The target is a putative pre-16S rRNA nuclease from the Microgenomates group.

Target sequence: MPVTLAFDIGLAHTGVAISYENKIAEGLTTIHTQNLDLLQQEIIDLVKRYQPDILVFGIPQKGPLPQHVGLLKNKLEATLSLPIILVNEDLSTRLATRAMIDANKGPRYRRLNNHQVAAASILQFYLDNLIE

Starting minibinder sequence: QSEDQREQLEIIFEYLGEEAPGSPVIQKILNNDFSLEALSEALGDLTEYGSTLMDIEALDPEDEDDKEEIKELKAELKELEDKLEEWVASQ

A model of the two together, with the target as the first chain:
């Protein structure tokens, strides 16, 4: 039964989402740290807790985040033997996820959990493009 | 360890150089010759400044709920600028 964790990696906040059995992605938690070693450890702890089969990282289009994501990916590959898939999410998926969350939980929820919502959008894009 | 801090500083410096051209204190820090040891004291506030800019960029300035959040995030930027001015003055 596949379990997938997805991450919206920021400079100080990393959103986390989860999917079971390739079903609809849901926000899980947000990691608040600027320290890459602590972020690595938090991700390892989530892997131990949820036993995912695959990790999904969103790739930012510009700015310093591609390099930041790369540093984290390298650290995790030294420790974990899980696939880490990099996903370049398009705008239409992000807007659809935002609309679904607003309809179900309201725009205040999205504001308070914006990083988790971004991670769920990344994960939903990955799931929607699976070919099985 | 100090190699990781240097890489993080390089990442944040590149980002702030592109995204905070109108902040006098940020530009002062980017263009000064502070030591790595000194900059490590400011790294947390610089990183939070960059993270706050990213949060603002992700919001829709035409959405009424987002407008209020942008105002709050801009106030956080100002508070960070004040903290960084104090740090610069202490050097």
């Amino acid at each position: 039964m596949p379990v997938t964790l997805a991450f919206d990696i920021g400079l100080a906040h990393t959103g986390v989402a989860i999917s079971y059995e390739n079903k609809i992605a849901e926000g899980l938690t947000t990691i608040h740290t600027q320290n890459l070693d602590l972020l690595q450890q938090e991700i390892i702890d989530l892997v131990k807790r949820y036993q995912p089969d695959i990790l999904v990282f969103g790739i930012p289009q510009k700015g310093p985040l591609p390099q930041h994501v790369g540093l984290l990916k390298n650290k995790l590959e030294a420790t974990l033997s899980l696939p880490i898939i990099l996903v370049n999410e398009d705008l239409s998926t992000r807007l659809a996820t935002r609309a679904m969350i607003d309809a179900n939980k309201g725009p205040r929820y999205r504001r308070l959990n914006n990083h988790q919502v971004a991670a769920a959008s990344i994960l939903q894009f990955y799931l929607d493009n699976l070919i099985e | 360890q100090s190699e990781d801090q240097r890489e993080q500083l390089e990442i944040i410096f590149e980002y702030l150089g592109e995204e905070a051209p109108g902040s006098p204190v940020i530009q002062k820090i980017l263009n000064n010759d502070f030591s790595l040891e000194a900059l490590s004291e400011a790294l947390g506030d610089l990183t939070e400044y960059g993270s706050t800019l990213m949060d603002i960029e992700a919001l829709d300035p035409e959405d009424e709920d987002d407008k209020e959040e942008i105002k709050e995030l801009k106030a956080e930027l100002k508070e960070l600028e004040d903290k960084l001015e104090e740090w610069v003055a202490s050097q």

All structures and effects described here come from computation and not from experiment.

In the first trial, the predicted effect of S51D is an increase in binding. Ser51, in the binder's third helix, only grazes target Leu11, Ala12 and His13. Asp51 hydrogen-bonds to the backbone of all three and packs against Gly10 and Leu11, probably because a carboxylate suits a loop's exposed amide groups. The binder also shifts, giving up salt bridges to target Arg98 and Arg110 and gaining contacts with His13, Gln34 and Leu36. This variant becomes the parent sequence, the best design so far and the basis for further substitutions.

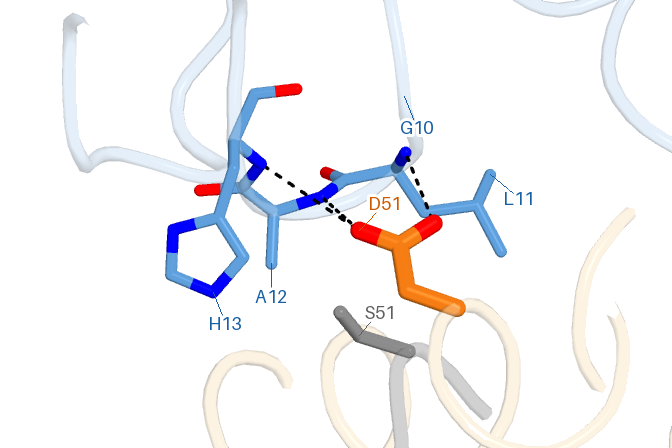
S51D beside target Gly10, Leu11, Ala12 and His13, with the old side chain gray, the new one orange and target residues blue. Dashes in these pictures mark polar contacts in a single prediction; the discussion ignores those that don't recur across predictions.

Once M54I is introduced, the modelled interaction strengthens. One helical turn from Asp51, isoleucine covers the same nonpolar target residues as methionine: Leu11, Pro64 and Leu65. Elsewhere, binder Ile11 gains target Leu71, while binder Ala58 leaves Leu91 and Leu95. The benefit may come from a small adjustment in overall fit. M54I is carried forward.

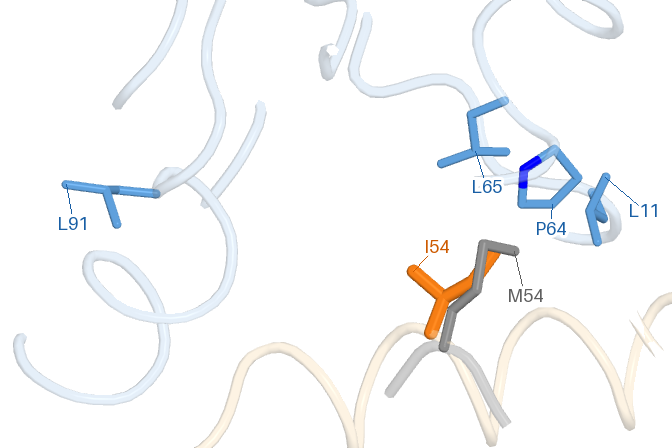
M54I with target Leu11, Pro64, Leu65 and Leu91.

If we introduce G44Y, we see looser predicted binding. The tyrosine, also in the third helix, packs against target Gln34, which glycine hardly reaches. However, contacts with target Leu71, Pro107 and Arg111 disappear, suggesting that the bulky ring disturbs how the binder sits. Gly44 stays.

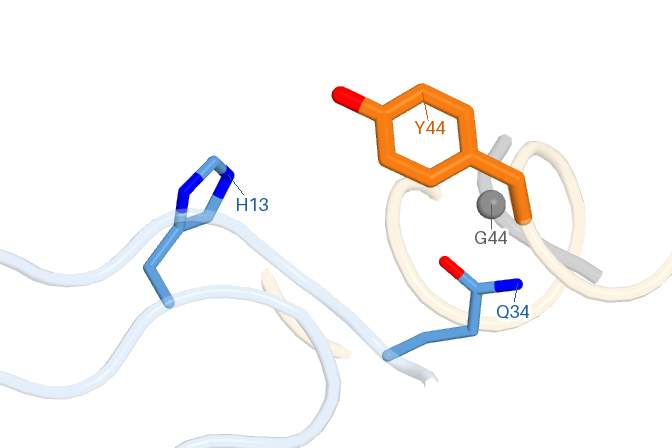
G44Y near target His13 and Gln34.

Computed against the parent sequence, D51I+I54A is strongly negative for binding, and the binder cannot be placed reliably. Isoleucine has no side-chain acceptor for the target backbone, and alanine offers less surface to Leu11, Pro64 and Leu65. Either could contribute, and both are discarded.

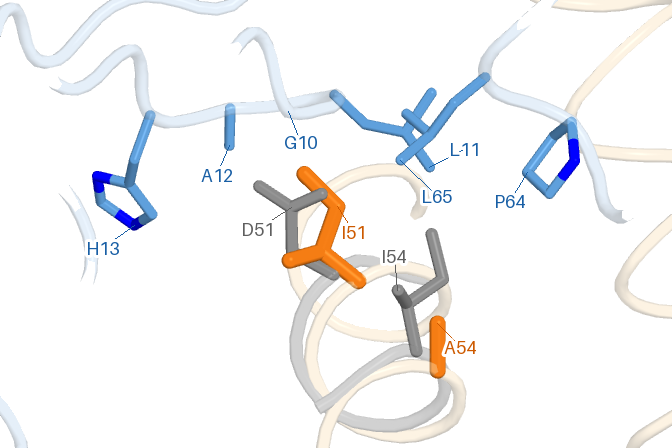
D51I+I54A laid onto the earlier design's pose, with target Gly10 to His13, Pro64 and Leu65.

For L59G, the predicted change in binding is a large decrease. Leu59, in the loop after the third helix, merely brushes target Arg94 and Thr97, and glycine makes no lasting contact. So small a direct loss hardly explains the result, although a more flexible loop might unsettle the adjoining helix. Leu59 is retained.

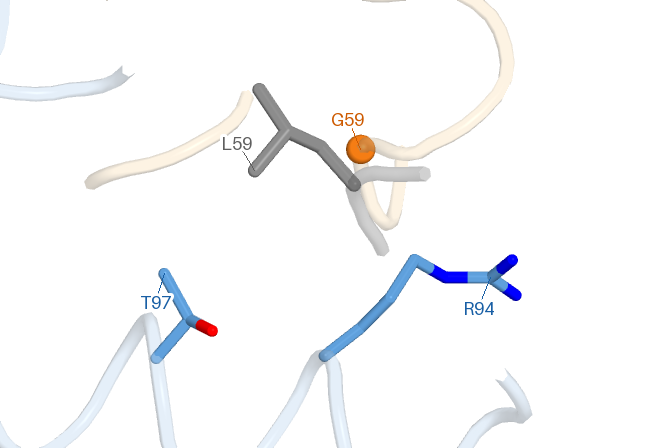
L59G near target Arg94 and Thr97.

With I11L in place, the modelled interaction weakens. Ile11, in the binder's first helix, spans target Pro64, Gln67 and Leu71, whereas leucine reaches only Gln67. The two residues are isomers, so shape appears to matter here as well as hydrophobicity. The parent sequence keeps isoleucine.

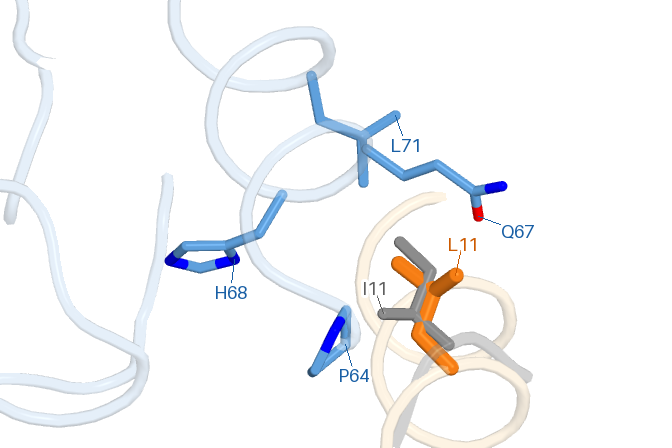
I11L facing target Pro64, Gln67, His68 and Leu71.

If we introduce T47Q, predicted binding holds roughly steady. Glutamine lies against target Leu11 and Gln34 just as threonine does, although binder Leu43 loses touch with Gln34. This third-helix position evidently accommodates a longer polar side chain, but without benefit, and the substitution is not adopted.

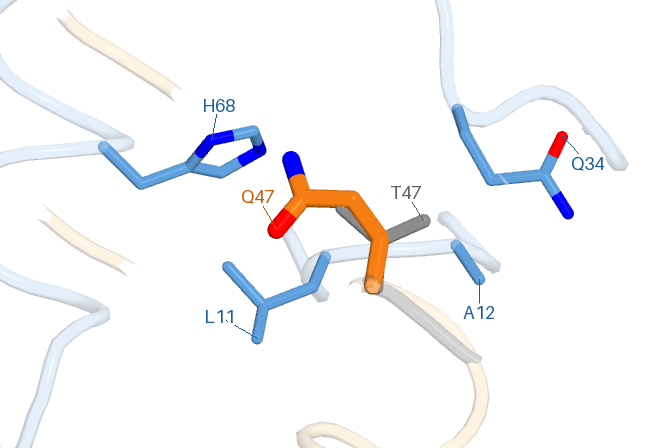
T47Q among target Leu11, Ala12, Gln34 and His68.

Relative to the parent sequence, T47I+E72K is computed to be unfavorable for binding. Ile47 preserves the packing on target Leu11 and Gln34, but binder Glu48 loses its hydrogen bond to His13. In the fourth helix, Lys72 gives up the glutamate's contact with target Pro107 and brings positive charge toward an arginine-rich region. New polar contacts elsewhere do not compensate. The two effects cannot be separated, and neither substitution is kept.

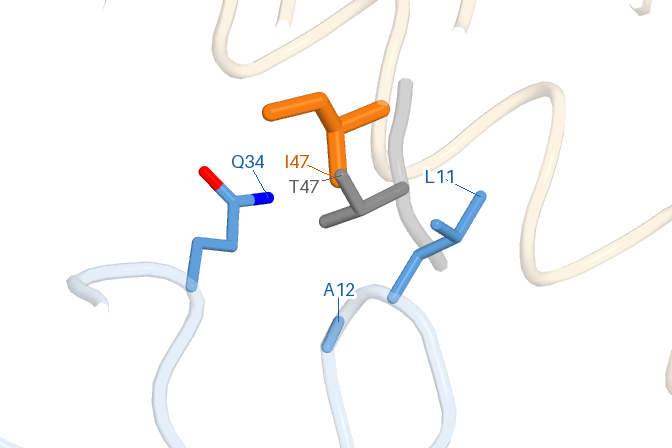
T47I with target Leu11, Ala12 and Gln34.

The predicted change in binding for I54N is negligible. Asparagine abandons the packing on target Leu11 and Pro64 and only skims Leu65. Meanwhile, first-helix residues Ile11, Ile12 and Glu14 gain contacts with target His68, Leu11 and Pro64, respectively, which may offset the loss. A hydrophobic residue therefore seems not to be essential at position 54, though Ile54 remains.

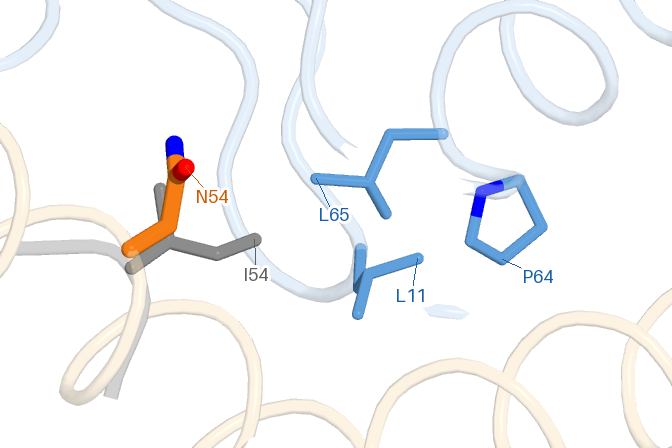
I54N opposite target Leu11, Pro64 and Leu65.

Once D60W is introduced, the modelled interaction weakens sharply. Tryptophan in this binder loop packs on target Arg94, which aspartate scarcely contacts, but binder Ile11 loses Leu71 and Asp51 loses Ala12. Removing a negative charge near arginines and adding bulk are both plausible causes. Asp60 is retained.

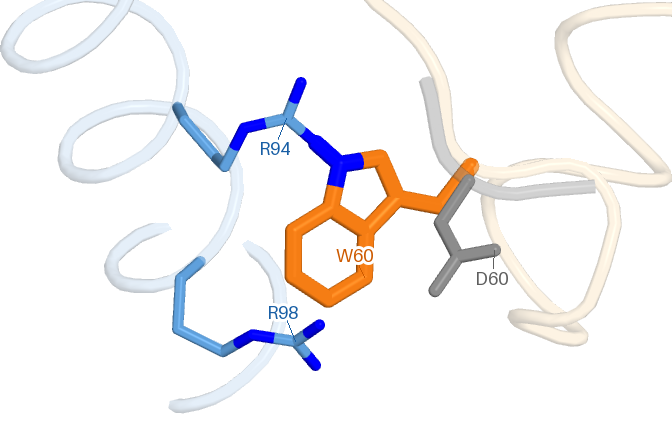
D60W near target Arg94 and Arg98.

If we introduce D55S+E72K, the prediction is looser binding. Asp55, in the third helix, loses a marginal contact with target Thr93, and position 72 again parts from Pro107. Salt bridges from binder Glu69 to target Arg110 and from Glu76 to Arg111 also break. Both substitutions make the binder less negative, which may suit these arginines poorly, but neither is tested alone. The pair is dropped.

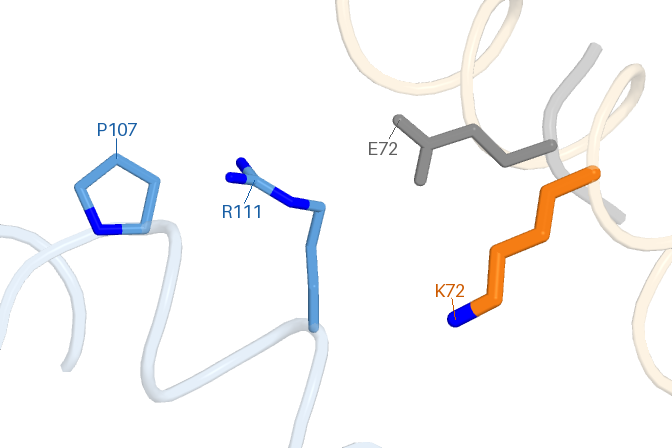
E72K near target Pro107 and Arg111.

Computed against the parent sequence, Q1S is positive for binding. The binder's first residue makes a backbone hydrogen bond with target Asp37 both before and after, and the only other difference is that Asp51 stops packing on Ala12. These contacts do not explain the gain. Q1S joins S51D and M54I in the parent sequence.

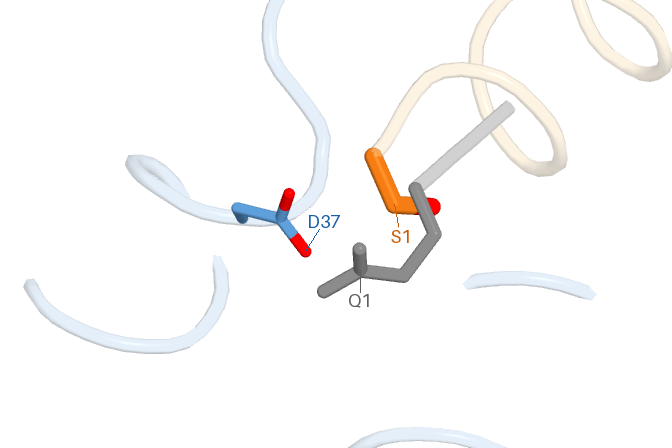
Q1S beside target Asp37.

T52V produces essentially no change in predicted binding. Valine lacks the hydroxyl of Thr52, so the hydrogen bond from this third-helix position to target Arg111 disappears, as does the salt bridge from binder Glu72 to Arg110. These peripheral interactions appear to contribute little individually. The parent sequence is unchanged.

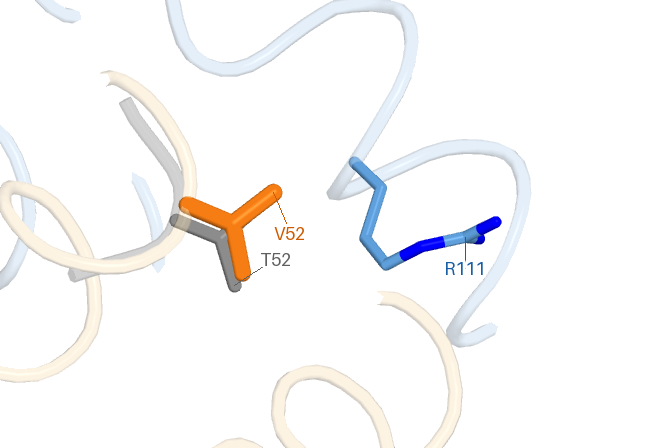
T52V near target Arg111.

Once D51E+E76W is introduced, the modelled interaction weakens. Glu51 keeps the hydrogen bonds to the backbone of target Leu11 and Ala12 but no longer packs on Leu11. Trp76, in the fourth helix, touches target Arg111 as well as Arg108, at the price of a negative charge. Either the longer acid or the lost charge could be responsible, and neither substitution is carried forward.

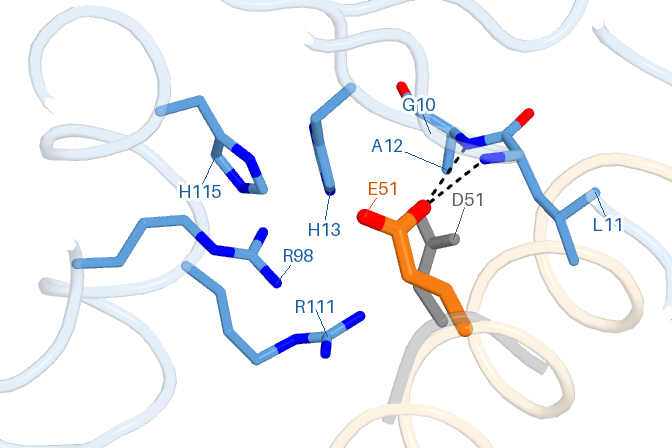
D51E with target Gly10 to His13, Arg98, Arg111 and His115.

If we introduce E7S+A58E, we see little movement in predicted binding. Ser7, in the first helix, still contacts target Leu71, and Glu58, like the alanine it replaces, remains at the fringe of Arg94 without forming a salt bridge. Small gains and losses elsewhere seem to balance, and the pair is set aside.

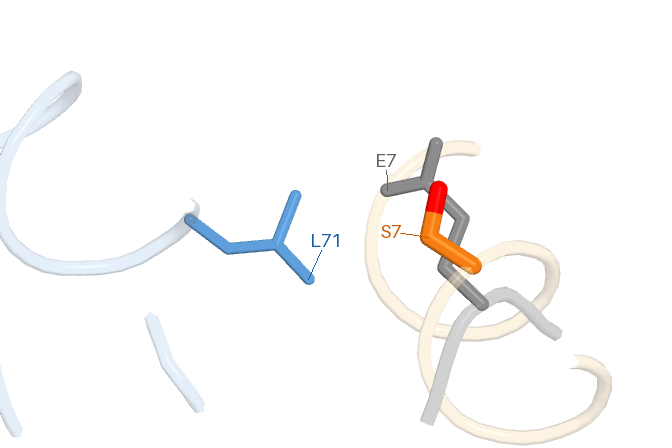
E7S beside target Leu71.

Compared with the parent sequence, D51A is computed to be highly unfavorable for binding. Alanine cannot make the aspartate's hydrogen bonds to the backbone of target Leu11 and Ala12. The binder shifts, and its Leu43 and Glu48 lose their packing on Gln34 and His13. This single substitution supports the view that Asp51 anchors the interface, and the aspartate stays.

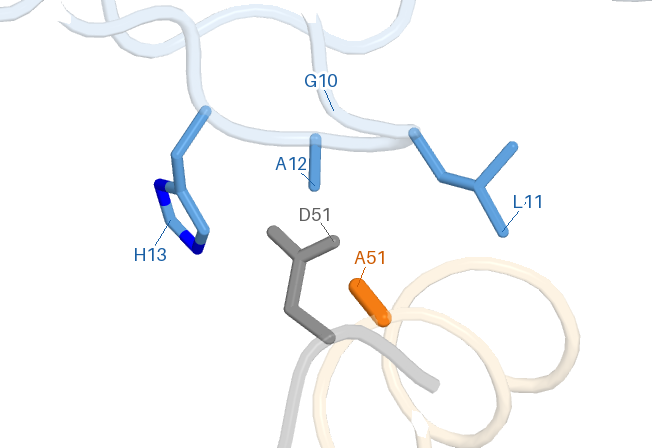
D51A beside target Gly10, Leu11, Ala12 and His13.

The predicted effect of T47V is a large decrease in binding. Valine keeps target Leu11 and Gln34 and even adds Ala12, though contacts with Pro107 and Arg110 fade elsewhere, as does that of binder Leu43 with Gln34. Valine is threonine with a methyl in place of the hydroxyl, so polarity probably matters here, in keeping with the tolerated glutamine and the poorer isoleucine-containing variant. T47V is rejected.

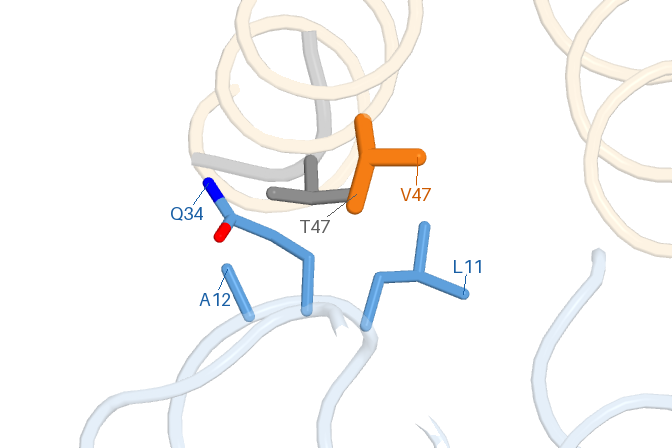
T47V with target Leu11, Ala12 and Gln34.

With T47S+K67A in place, the modelled interaction strengthens. Ser47 keeps a hydroxyl and packs on target Leu11 and Ala12 instead of Leu11 and Gln34, while binder Ile12 also reaches Leu11. Position 67, in the fourth helix, has no persistent target contact as either residue. A smaller polar side chain may fit the loop better, and removing a lysine may suit the target's arginines, so neither substitution can take the credit alone. Both are kept.

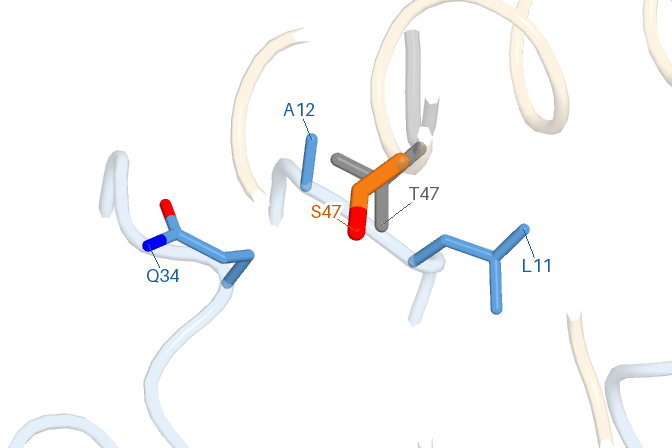
T47S with target Leu11, Ala12 and Gln34.

The best design overall carries Q1S+T47S+S51D+M54I+K67A. It is predicted to bind far better than the starting design, and its interface is modelled with confidence.

Final sequence: SSEDQREQLEIIFEYLGEEAPGSPVIQKILNNDFSLEALSEALGDLSEYGDTLIDIEALDPEDEDDAEEIKELKAELKELEDKLEEWVASQ

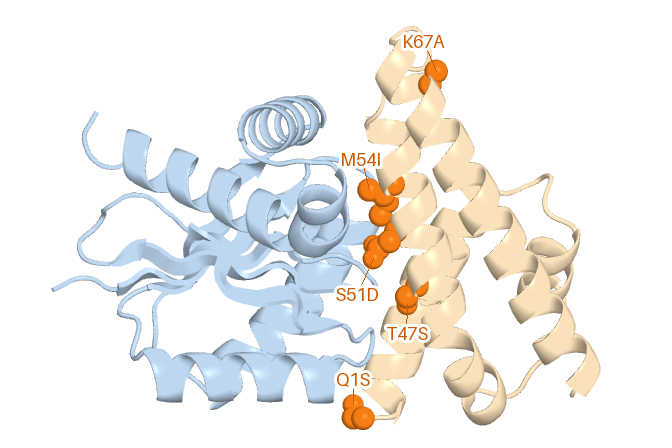
The final complex, with the target pale blue, the binder pale orange and side chains that differ from the start shown as orange spheres.

Above all, the predictions favor an aspartate at binder position 51, hydrogen-bonded to the target backbone at Leu11 and Ala12. Beside it, position 47 does best with a polar side chain, serine in the final design, while Leu43 rests on target Gln34 and Glu48 hydrogen-bonds to His13. The target's Pro64, Leu65 and Leu71 form a second, nonpolar site. Here isoleucine is preferred over leucine at binder position 11 and over methionine at 54, although 54 also tolerates asparagine. Tyr15 adds packing on target Gly63 and Pro64, and Asp4 forms a salt bridge with target Lys75.

The predictions disfavor nonpolar residues at positions 47 and 51, large aromatic rings at 44 and 60, and glycine at 59. Removing acidic residues near the target's arginines also accompanies weaker computed binding, though always alongside other changes in size or sequence. A new local contact is no guarantee of improvement, particularly when it comes at the expense of the fit across the two main sites.